Interviewer: What surface does the binder cover on this target, the S100-Z-like protein from Pseudophryne corroboree?

Designer: A largely hydrophobic stretch of helices and an adjoining loop, with charged residues around its edges. The structures and binding effects described here are all computed, so however plausible, they remain predictions.

Interviewer: The target sequence is: MPTQLETALEEMIAVFYEFSKQEGNQNLLTKGELQKLLQEELKLPEWTQKDPSYVDIILKTVDENKDGQVSFEEYAKLVSRLIQSYHDFNQ

The starting design, a 90-residue minibinder, is: MKEIIEELRKNPLSEAGEAAKGNPELRRELLFEFFILYRAGIDYDKEAGKGVISDDYKKEKYKKIVKSILKKLAKISPKYSKIYEELLKQ

A model of the two together, with the target as the first chain:
């Protein structure tokens, strides 16, 4: 039986591929796939539905090779920064 | 705008968390908006340290996020209500 941490890790990995497999290269998130992932998994403020400019900000911080797509490695860095923000907010 | 961003960065998560205490949906939205601002703020600080502010596209994105944060905080704090009104005049 997986541990609580193992389950959380497996679910974060599964979320990436759920969105990356929809179009193009199934191992990379396009900008549109990243936007869908964020909108569906994080319950974002209402303005984000009509103004996707926040996606460009996030993409710039995680897209290290600047190809406009997000690898799993880059997604993992994004998740790490989200965890840190949630941790800091609860202090 | 630069001064407003600097003020929000001093203690943004703890101040927002305290101001929104008891309202979990407001806290979730502020957390995400501060996450975006913090990542954008980090990029801004890196470029400001080099004496270069990134292109106008970044400035417009930051303005929208700051406006959204201030609008939410203005409802629960007179300090941010004054700052939000000043932003709207720009």
């Amino acid at each position: 039986m997986p541990t609580q941490l193992e389950t959380a890790l497996e679910e974060m990995i599964a979320v990436f591929y759920e969105f990356s497999k929809q179009e193009g290269n199934q191992n990379l998130l396009t900008k549109g796939e990243l936007q869908k992932l964020l909108q569906e998994e994080l319950k974002l403020p209402e303005w984000t539905q009509k103004d996707p400019s926040y996606v460009d900000i996030i993409l710039k911080t995680v897209d290290e090779n600047k190809d406009g797509q997000v690898s799993f490695e880059e997604y993992a860095k994004l998740v790490s920064r989200l965890i840190q923000s949630y941790h800091d907010f609860n202090q | 705008m630069k001064e407003i961003i600097e003020e929000l960065r001093k203690n943004p998560l703890s101040e927002a968390g305290e101001a929104a205490k008891g309202n979990p949906e407001l806290r979730r939205e502020l957390l995400f908006e501060f996450f975006i601002l913090y990542r954008a703020g980090i990029d801004y600080d890196k470029e400001a340290g080099k004496g270069v502010i990134s292109d106008d596209y970044k400035k417009e994105k930051y303005k929208k996020i700051v406006k959204s944060i201030l609008k939410k905080l203005a409802k629960i704090s007179p300090k941010y209500s004054k700052i939000y009104e000043e932003l709207l005049k720009q």

How do they meet?

Designer: Mostly through the binder's third helix. Its Leu31 lies against the target's Tyr86 and Phe89, its Phe32 against Leu42, Leu44, Pro45 and Tyr54, and its Phe35 among Ile58, Leu78, Arg81, Leu82 and Ser85. The binder's Glu33 hydrogen-bonds to the target's Trp47.

Interviewer: Would you estimate that Leu31Phe/Lys64Glu in the binder improves, impairs or maintains binding?

Designer: It likely maintains it, by prediction. Phe31 keeps the target's Tyr86 and Phe89 and also reaches Leu82 and Ser85, while Glu64, on the fourth helix, gives up a salt bridge to the target's Asp51. The effects may cancel, or both may be small. The starting design stays.

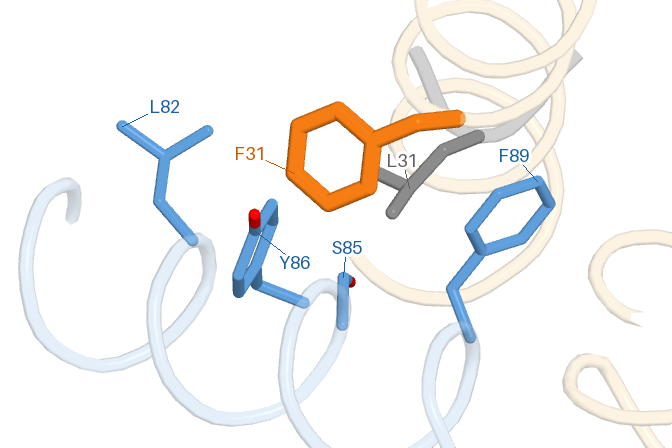
Leu31Phe near the target's Leu82, Ser85, Tyr86 and Phe89, with the old side chain gray, the new one orange and target residues blue. Here and below, any dashes link polar atoms that lie close in one sampled model; the text goes by what most predictions agree on, which may be fewer bonds.

Interviewer: Is the Asn11Asp/Lys58Gly mutant worse at binding than the best design so far?

Designer: No, they're predicted to be comparable. Neither loop residue Asn11 nor fourth-helix Lys58 holds the target steadily to begin with. The mutant's placement is uncertain, so its contacts can't be read, and it isn't kept.

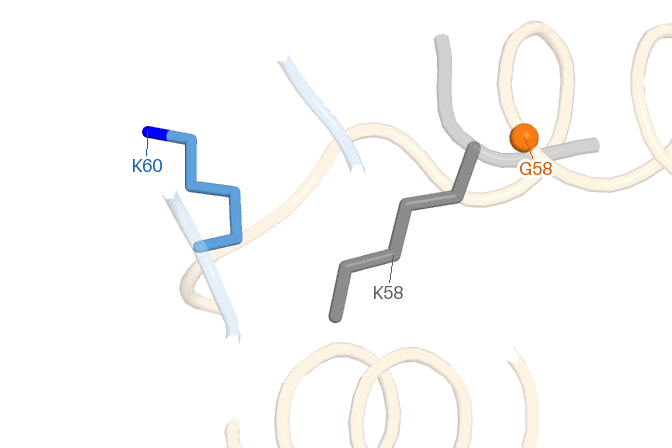
Lys58Gly beside the target's Lys60.

Interviewer: True or false: Ala40Thr/Lys64Ile would boost affinity.

Designer: False; predicted affinity stays level. Ala40, on the third helix, only grazes the target's Ile57, whereas Thr40 meets the target's Thr61 with a hydrogen bond involving backbone. Ile64 loses the Asp51 salt bridge. That bridge has again gone without a net penalty, so it may be dispensable. Neither substitution carries forward.

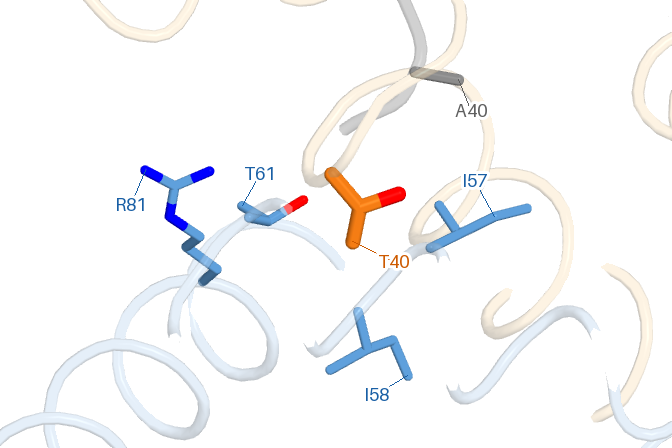
Ala40Thr near the target's Ile57, Ile58, Thr61 and Arg81, with the old binder overlaid on the new pose.

Interviewer: How does Glu33Gln/Phe35His compare with the best design so far?

Designer: It falls short in predicted affinity, and has no reliable placement. Histidine is smaller and more polar than phenylalanine, plausibly a poor match for the target's Leu78 and Leu82. Gln33 also removes the charge from Trp47's hydrogen-bond partner, so either could be responsible.

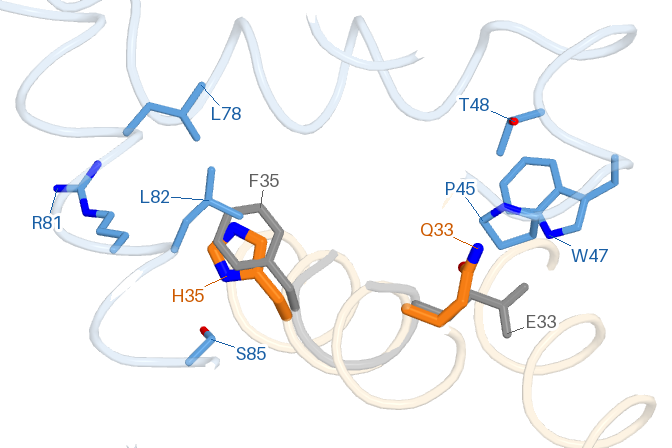
Phe35His and Glu33Gln overlaid on the earlier pose, near the target's Pro45, Trp47, Leu78 and Leu82.

Interviewer: Does Glu29Leu/Lys58Tyr help or hurt?

Designer: Neither, in the predictions. The binder's Glu29 rests against Pro45 in the target's loop, and Lys58 has no lasting contact. With the mutant's pose in doubt, I can't tell whether the more hydrophobic replacements touch anything. The starting design remains.

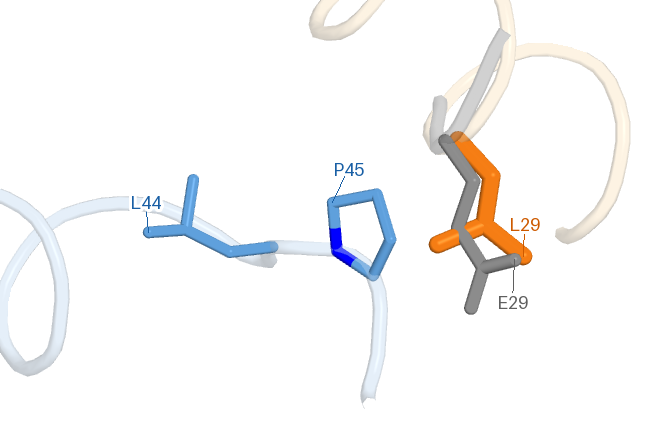
Glu29Leu beside the target's Leu44 and Pro45.

Interviewer: What is your estimate for Phe35Tyr/Lys61Arg?

Designer: It is predicted to impair binding. Tyrosine brings a hydroxyl into Phe35's mostly hydrophobic pocket, where it might be crowded or lack a partner. But the binder's Lys61, which lies against the target's Ile57, changes too, and there is no dependable pose to help separate them.

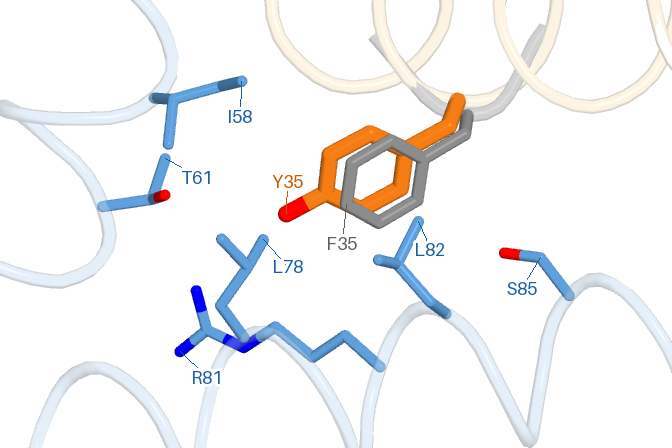
Phe35Tyr among the target's Ile58, Leu78, Arg81 and Leu82.

Interviewer: Is Glu29Tyr/Lys61His worse than the best design so far?

Designer: Yes, it's predicted to be worse. Rings replace flexible, charged side chains that lay against the target's Pro45 and Ile57. They may fit those spots less easily, though the mutant can't be placed well enough to say.

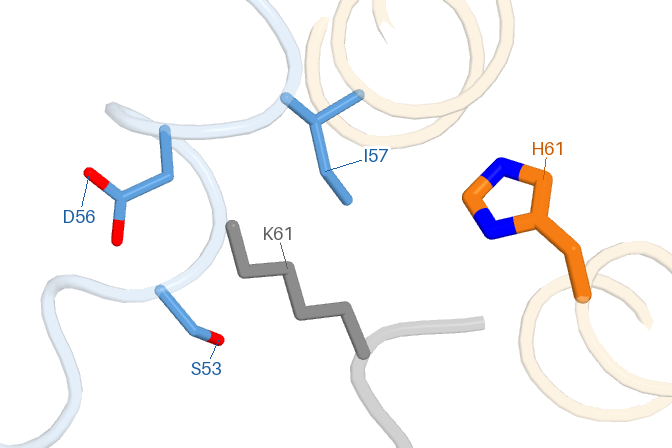
Lys61His overlaid on the earlier pose, near the target's Ser53, Asp56 and Ile57.

Interviewer: True or false: Leu31Gln/Ala40Leu would raise affinity.

Designer: True, predicted affinity goes up by a lot. Gln31 keeps leucine's contacts with the target's Tyr86 and Phe89, and its amide adds a hydrogen bond to Asn90. Leu40 settles against the target's Ile57, which alanine hardly reached. Elsewhere, the binder's Glu29 gains a salt bridge to Lys43 and its Phe34 meets Phe89, while its Lys61 and Tyr62 leave Ile57. Either substitution could contribute, and both carry forward in the best design so far.

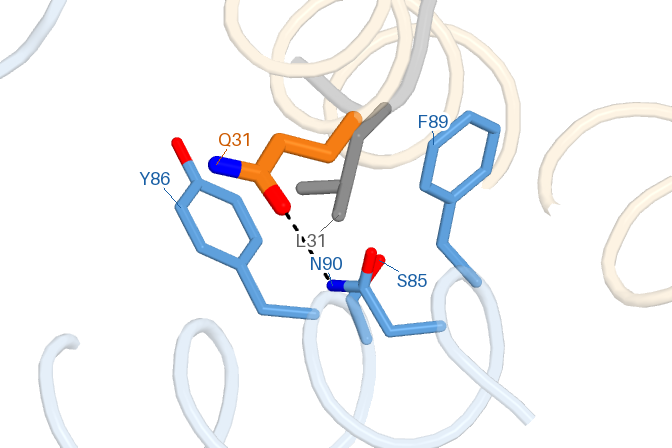
Leu31Gln beside the target's Ser85, Tyr86, Phe89 and Asn90.

Interviewer: How does Glu33Asp/Leu40Asn compare with that design?

Designer: Its computed affinity falls short. Asp33, though shorter, preserves the contact with the target's Pro45 and the hydrogen bond to Trp47. Asn40 leaves Ile57 and hydrogen-bonds to the target's Thr61 instead. I suspect that bond is poor compensation for the lost hydrophobic contact.

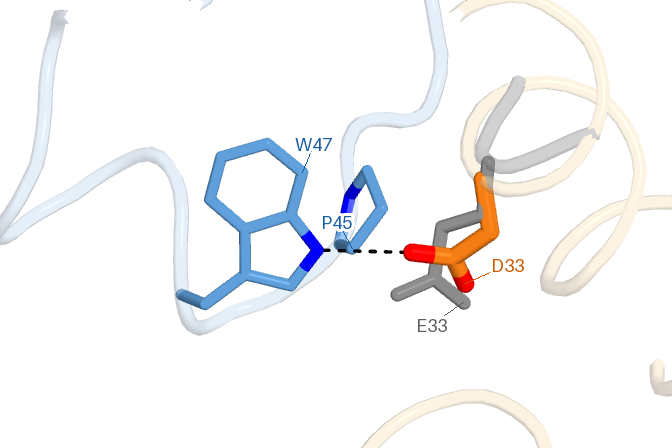
Glu33Asp beside the target's Pro45 and Trp47.

Interviewer: Does Ala16Ser/Gly17Leu help or hurt?

Designer: It hurts badly in the predictions. These small second-helix residues only brush the target's Phe89, and their replacements both press against it. Meanwhile the Gln31 bond to Asn90 and the Glu29 bridge to Lys43 disappear. Added bulk may push the binder out of position, so more contact need not mean a better fit.

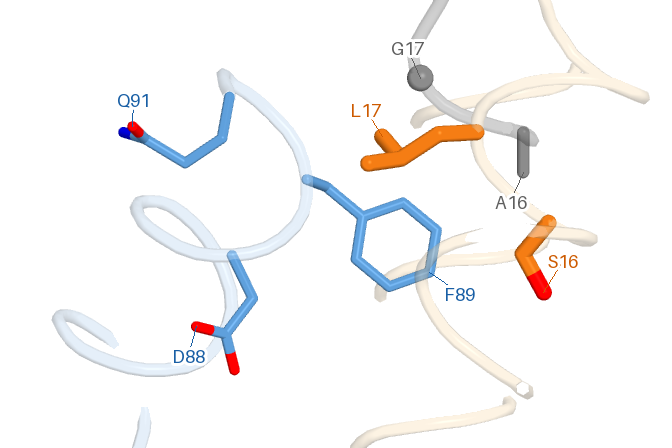
Gly17Leu and Ala16Ser near the target's Asp88, Phe89 and Gln91.

Interviewer: Would Glu33Asp/Arg39Glu improve, impair or maintain binding?

Designer: It is expected to maintain it. The binder's Arg39 touches the target's Thr61 but sits near Arg81, a like charge. Glu39 forms a salt bridge with Arg81 and a hydrogen bond with Thr61, while Asp33 again keeps glutamate's contacts. That looks favorable, so the contacts don't explain the tie. The mutant isn't adopted.

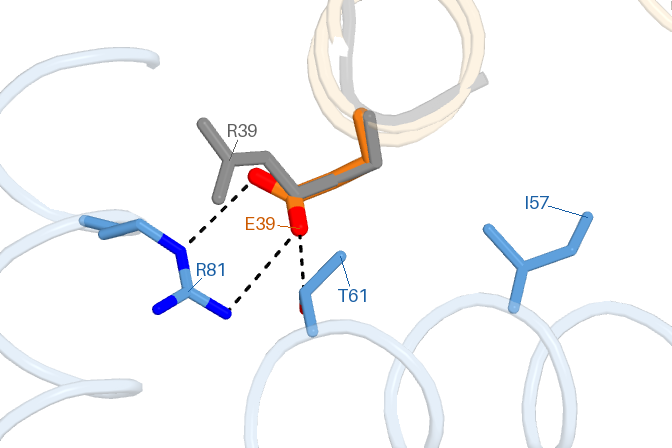
Arg39Glu near the target's Ile57, Thr61 and Arg81.

Interviewer: Is Gly17Ile/Glu33Tyr worse than the best design so far?

Designer: Yes, far worse by prediction, with no trustworthy pose. Isoleucine again puts bulk at position 17, next to the target's Phe89, and tyrosine removes the carboxylate that bonds to Trp47. Crowding would fit both mutants that enlarge Gly17, though neither changes it alone.

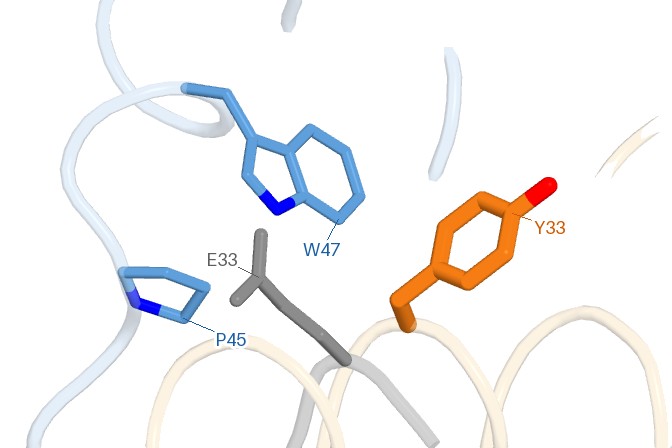
Glu33Tyr beside the target's Pro45 and Trp47.

Interviewer: True or false: Lys10Glu/Gln31Leu would strengthen binding.

Designer: False; predicted affinity drops sharply. Lys10, on the first helix, has no steady hold on the target, while leucine at 31 cannot make glutamine's hydrogen bond to Asn90. That makes position 31 the likelier cause, although the mutant's placement is unresolved.

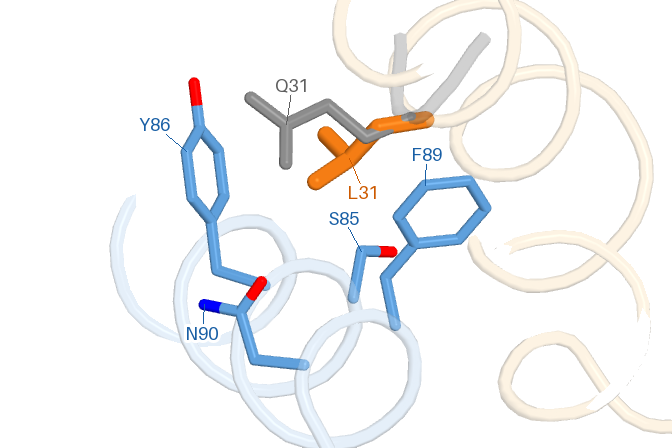
Gln31Leu near the target's Tyr86, Phe89 and Asn90.

Interviewer: Where does Ala19Ile/Arg39Glu stand against the best design so far?

Designer: It outperforms it in predicted affinity, and both substitutions carry forward. Glu39 again replaces repulsion from the target's Arg81 with a salt bridge, and bonds to Thr61. Position 19, on the second helix, has no stable target contact before or after. Since Arg39Glu only tied when paired with Glu33Asp, either aspartate offset a benefit there or Ile19 helps indirectly here.

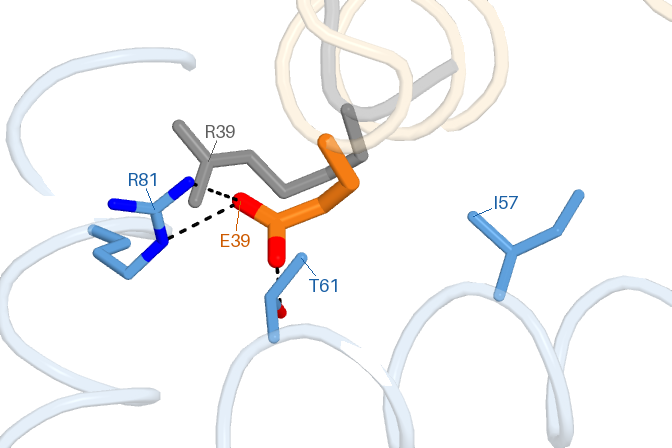
Arg39Glu with the target's Ile57, Thr61 and Arg81.

Interviewer: Does Tyr38Glu/Leu40Met help or hurt?

Designer: Neither, as modelled. The binder's Tyr38 skims the target's Arg81 and Ser85, and Glu38 gains a hydrogen bond to Ser85. Met40 covers Ile57 as leucine does, suggesting that either sizable hydrophobic side chain can serve. The target's Asp51 switches its salt bridge from the binder's Lys64 to Lys61. Tyr38 and Leu40 stay.

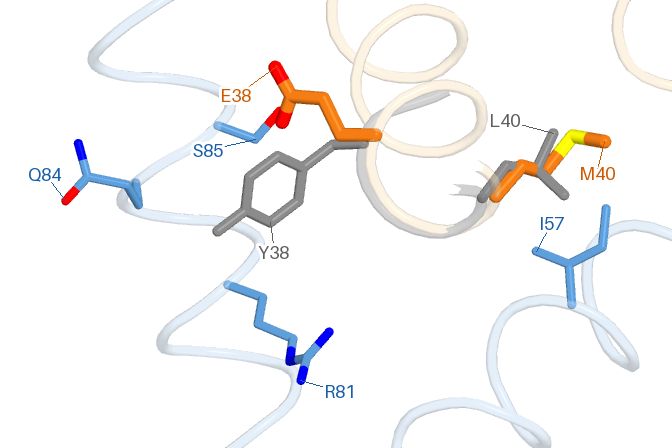
Tyr38Glu and Leu40Met near the target's Ile57, Arg81, Gln84 and Ser85.

Interviewer: What would you estimate for Phe35Met/Lys61Leu?

Designer: It is predicted to impair binding severely. Met35 retains the target's Leu82 and Ser85 but loses Ile58, Leu78 and Arg81, so it seems not to fill the pocket as the ring does. Leu61 trades a hydrogen bond to Ser53 and contact with Ile57 for contacts with Trp47 and Tyr54, and may share the blame.

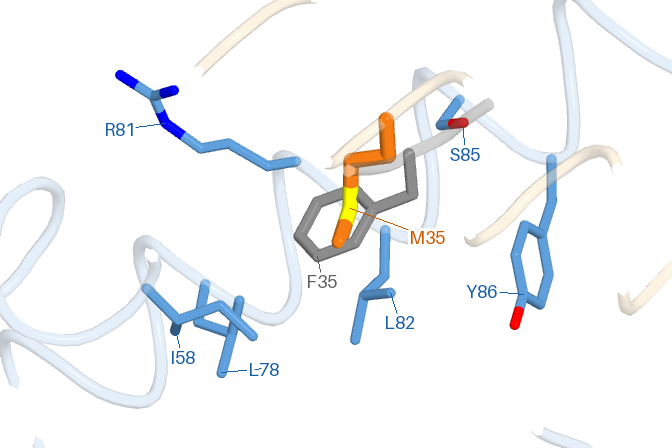
Phe35Met among the target's Ile58, Leu78, Arg81, Leu82 and Ser85.

Interviewer: Is Asn11Met/Ile42Glu worse than the best design so far?

Designer: No, it's predicted to be better, and both are kept. The binder's Ile42, on the third helix, has no steady partner, but Glu42 joins Glu39 in pairing with the target's Arg81. Met11 makes no lasting contact, though the nearby Leu13 gains contacts with Ser85 and Asp88, and Ser14 forms a backbone-to-backbone hydrogen bond with Asp88. Charge pairing and a local shift could both contribute.

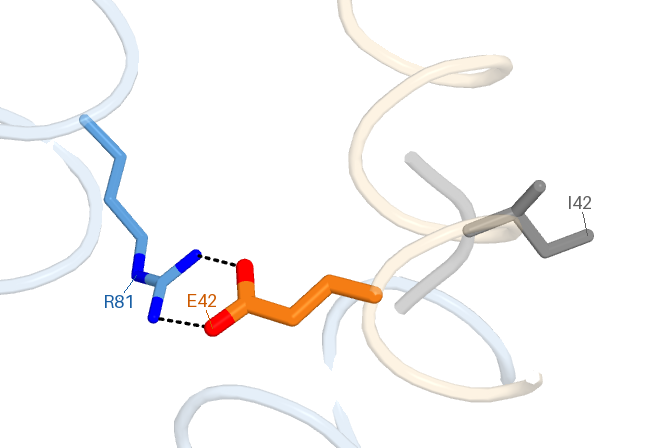
Ile42Glu beside the target's Arg81, with the old binder overlaid on the new pose.

Interviewer: True or false: Gln31Leu/Glu39Arg would boost affinity.

Designer: False; computed affinity goes down steeply. Leu31 still lies against the target's Tyr86 and Phe89 but loses the Asn90 hydrogen bond. Arg39 gives up the bond to Thr61 and turns the Arg81 salt bridge back into a like-charge encounter. The binder's Ala16 and Ala20 also leave Phe89. The result supports these polar pairings together, without ranking them.

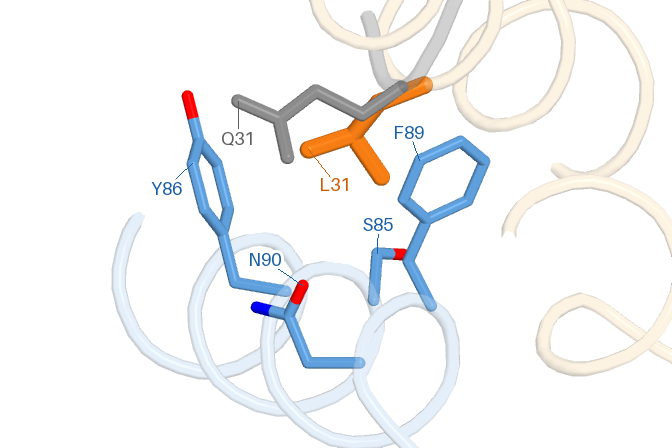
Gln31Leu with the target's Ser85, Tyr86, Phe89 and Asn90.

Interviewer: Which design comes out best overall?

Designer: The one carrying Asn11Met/Ala19Ile/Leu31Gln/Arg39Glu/Ala40Leu/Ile42Glu. It is predicted to bind far better than the starting design, and its interface is modelled with confidence.

Its sequence is: MKEIIEELRKMPLSEAGEIAKGNPELRRELQFEFFILYELGEDYDKEAGKGVISDDYKKEKYKKIVKSILKKLAKISPKYSKIYEELLKQ

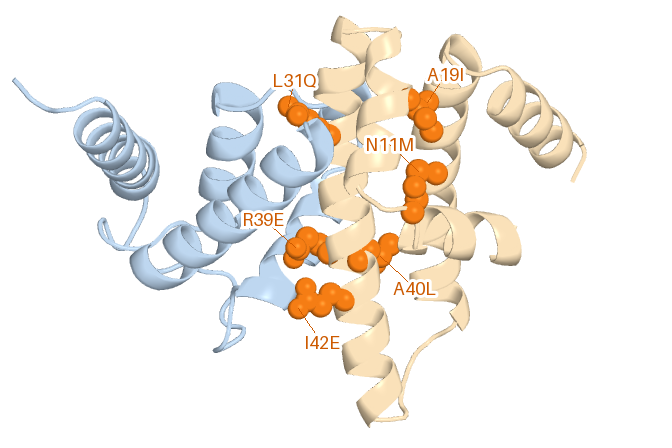
The whole final complex, with the target pale blue, the binder pale orange and side chains that differ from the start as orange spheres.

Interviewer: So what does this target want from a binder?

Designer: The predictions favor a helix with a hydrophobic center and well-matched polar edges. On the binder, that means Phe35 in the pocket around the target's Leu78 and Leu82, Phe32 and Ile36 against Tyr54, and leucine or methionine at 40 over Ile57. They favor glutamine at 31, which lies along Tyr86 and Phe89 while bonding to Asn90, an acid at 33 for Trp47, and glutamates at 39 and 42 for Arg81.

They disfavor replacing Phe35 or Lys61, adding bulk at 16 and 17 beside the target's Phe89, returning to leucine at 31, and facing Arg81 with a positive charge. Since substitutions always come in pairs, each preference is an inference.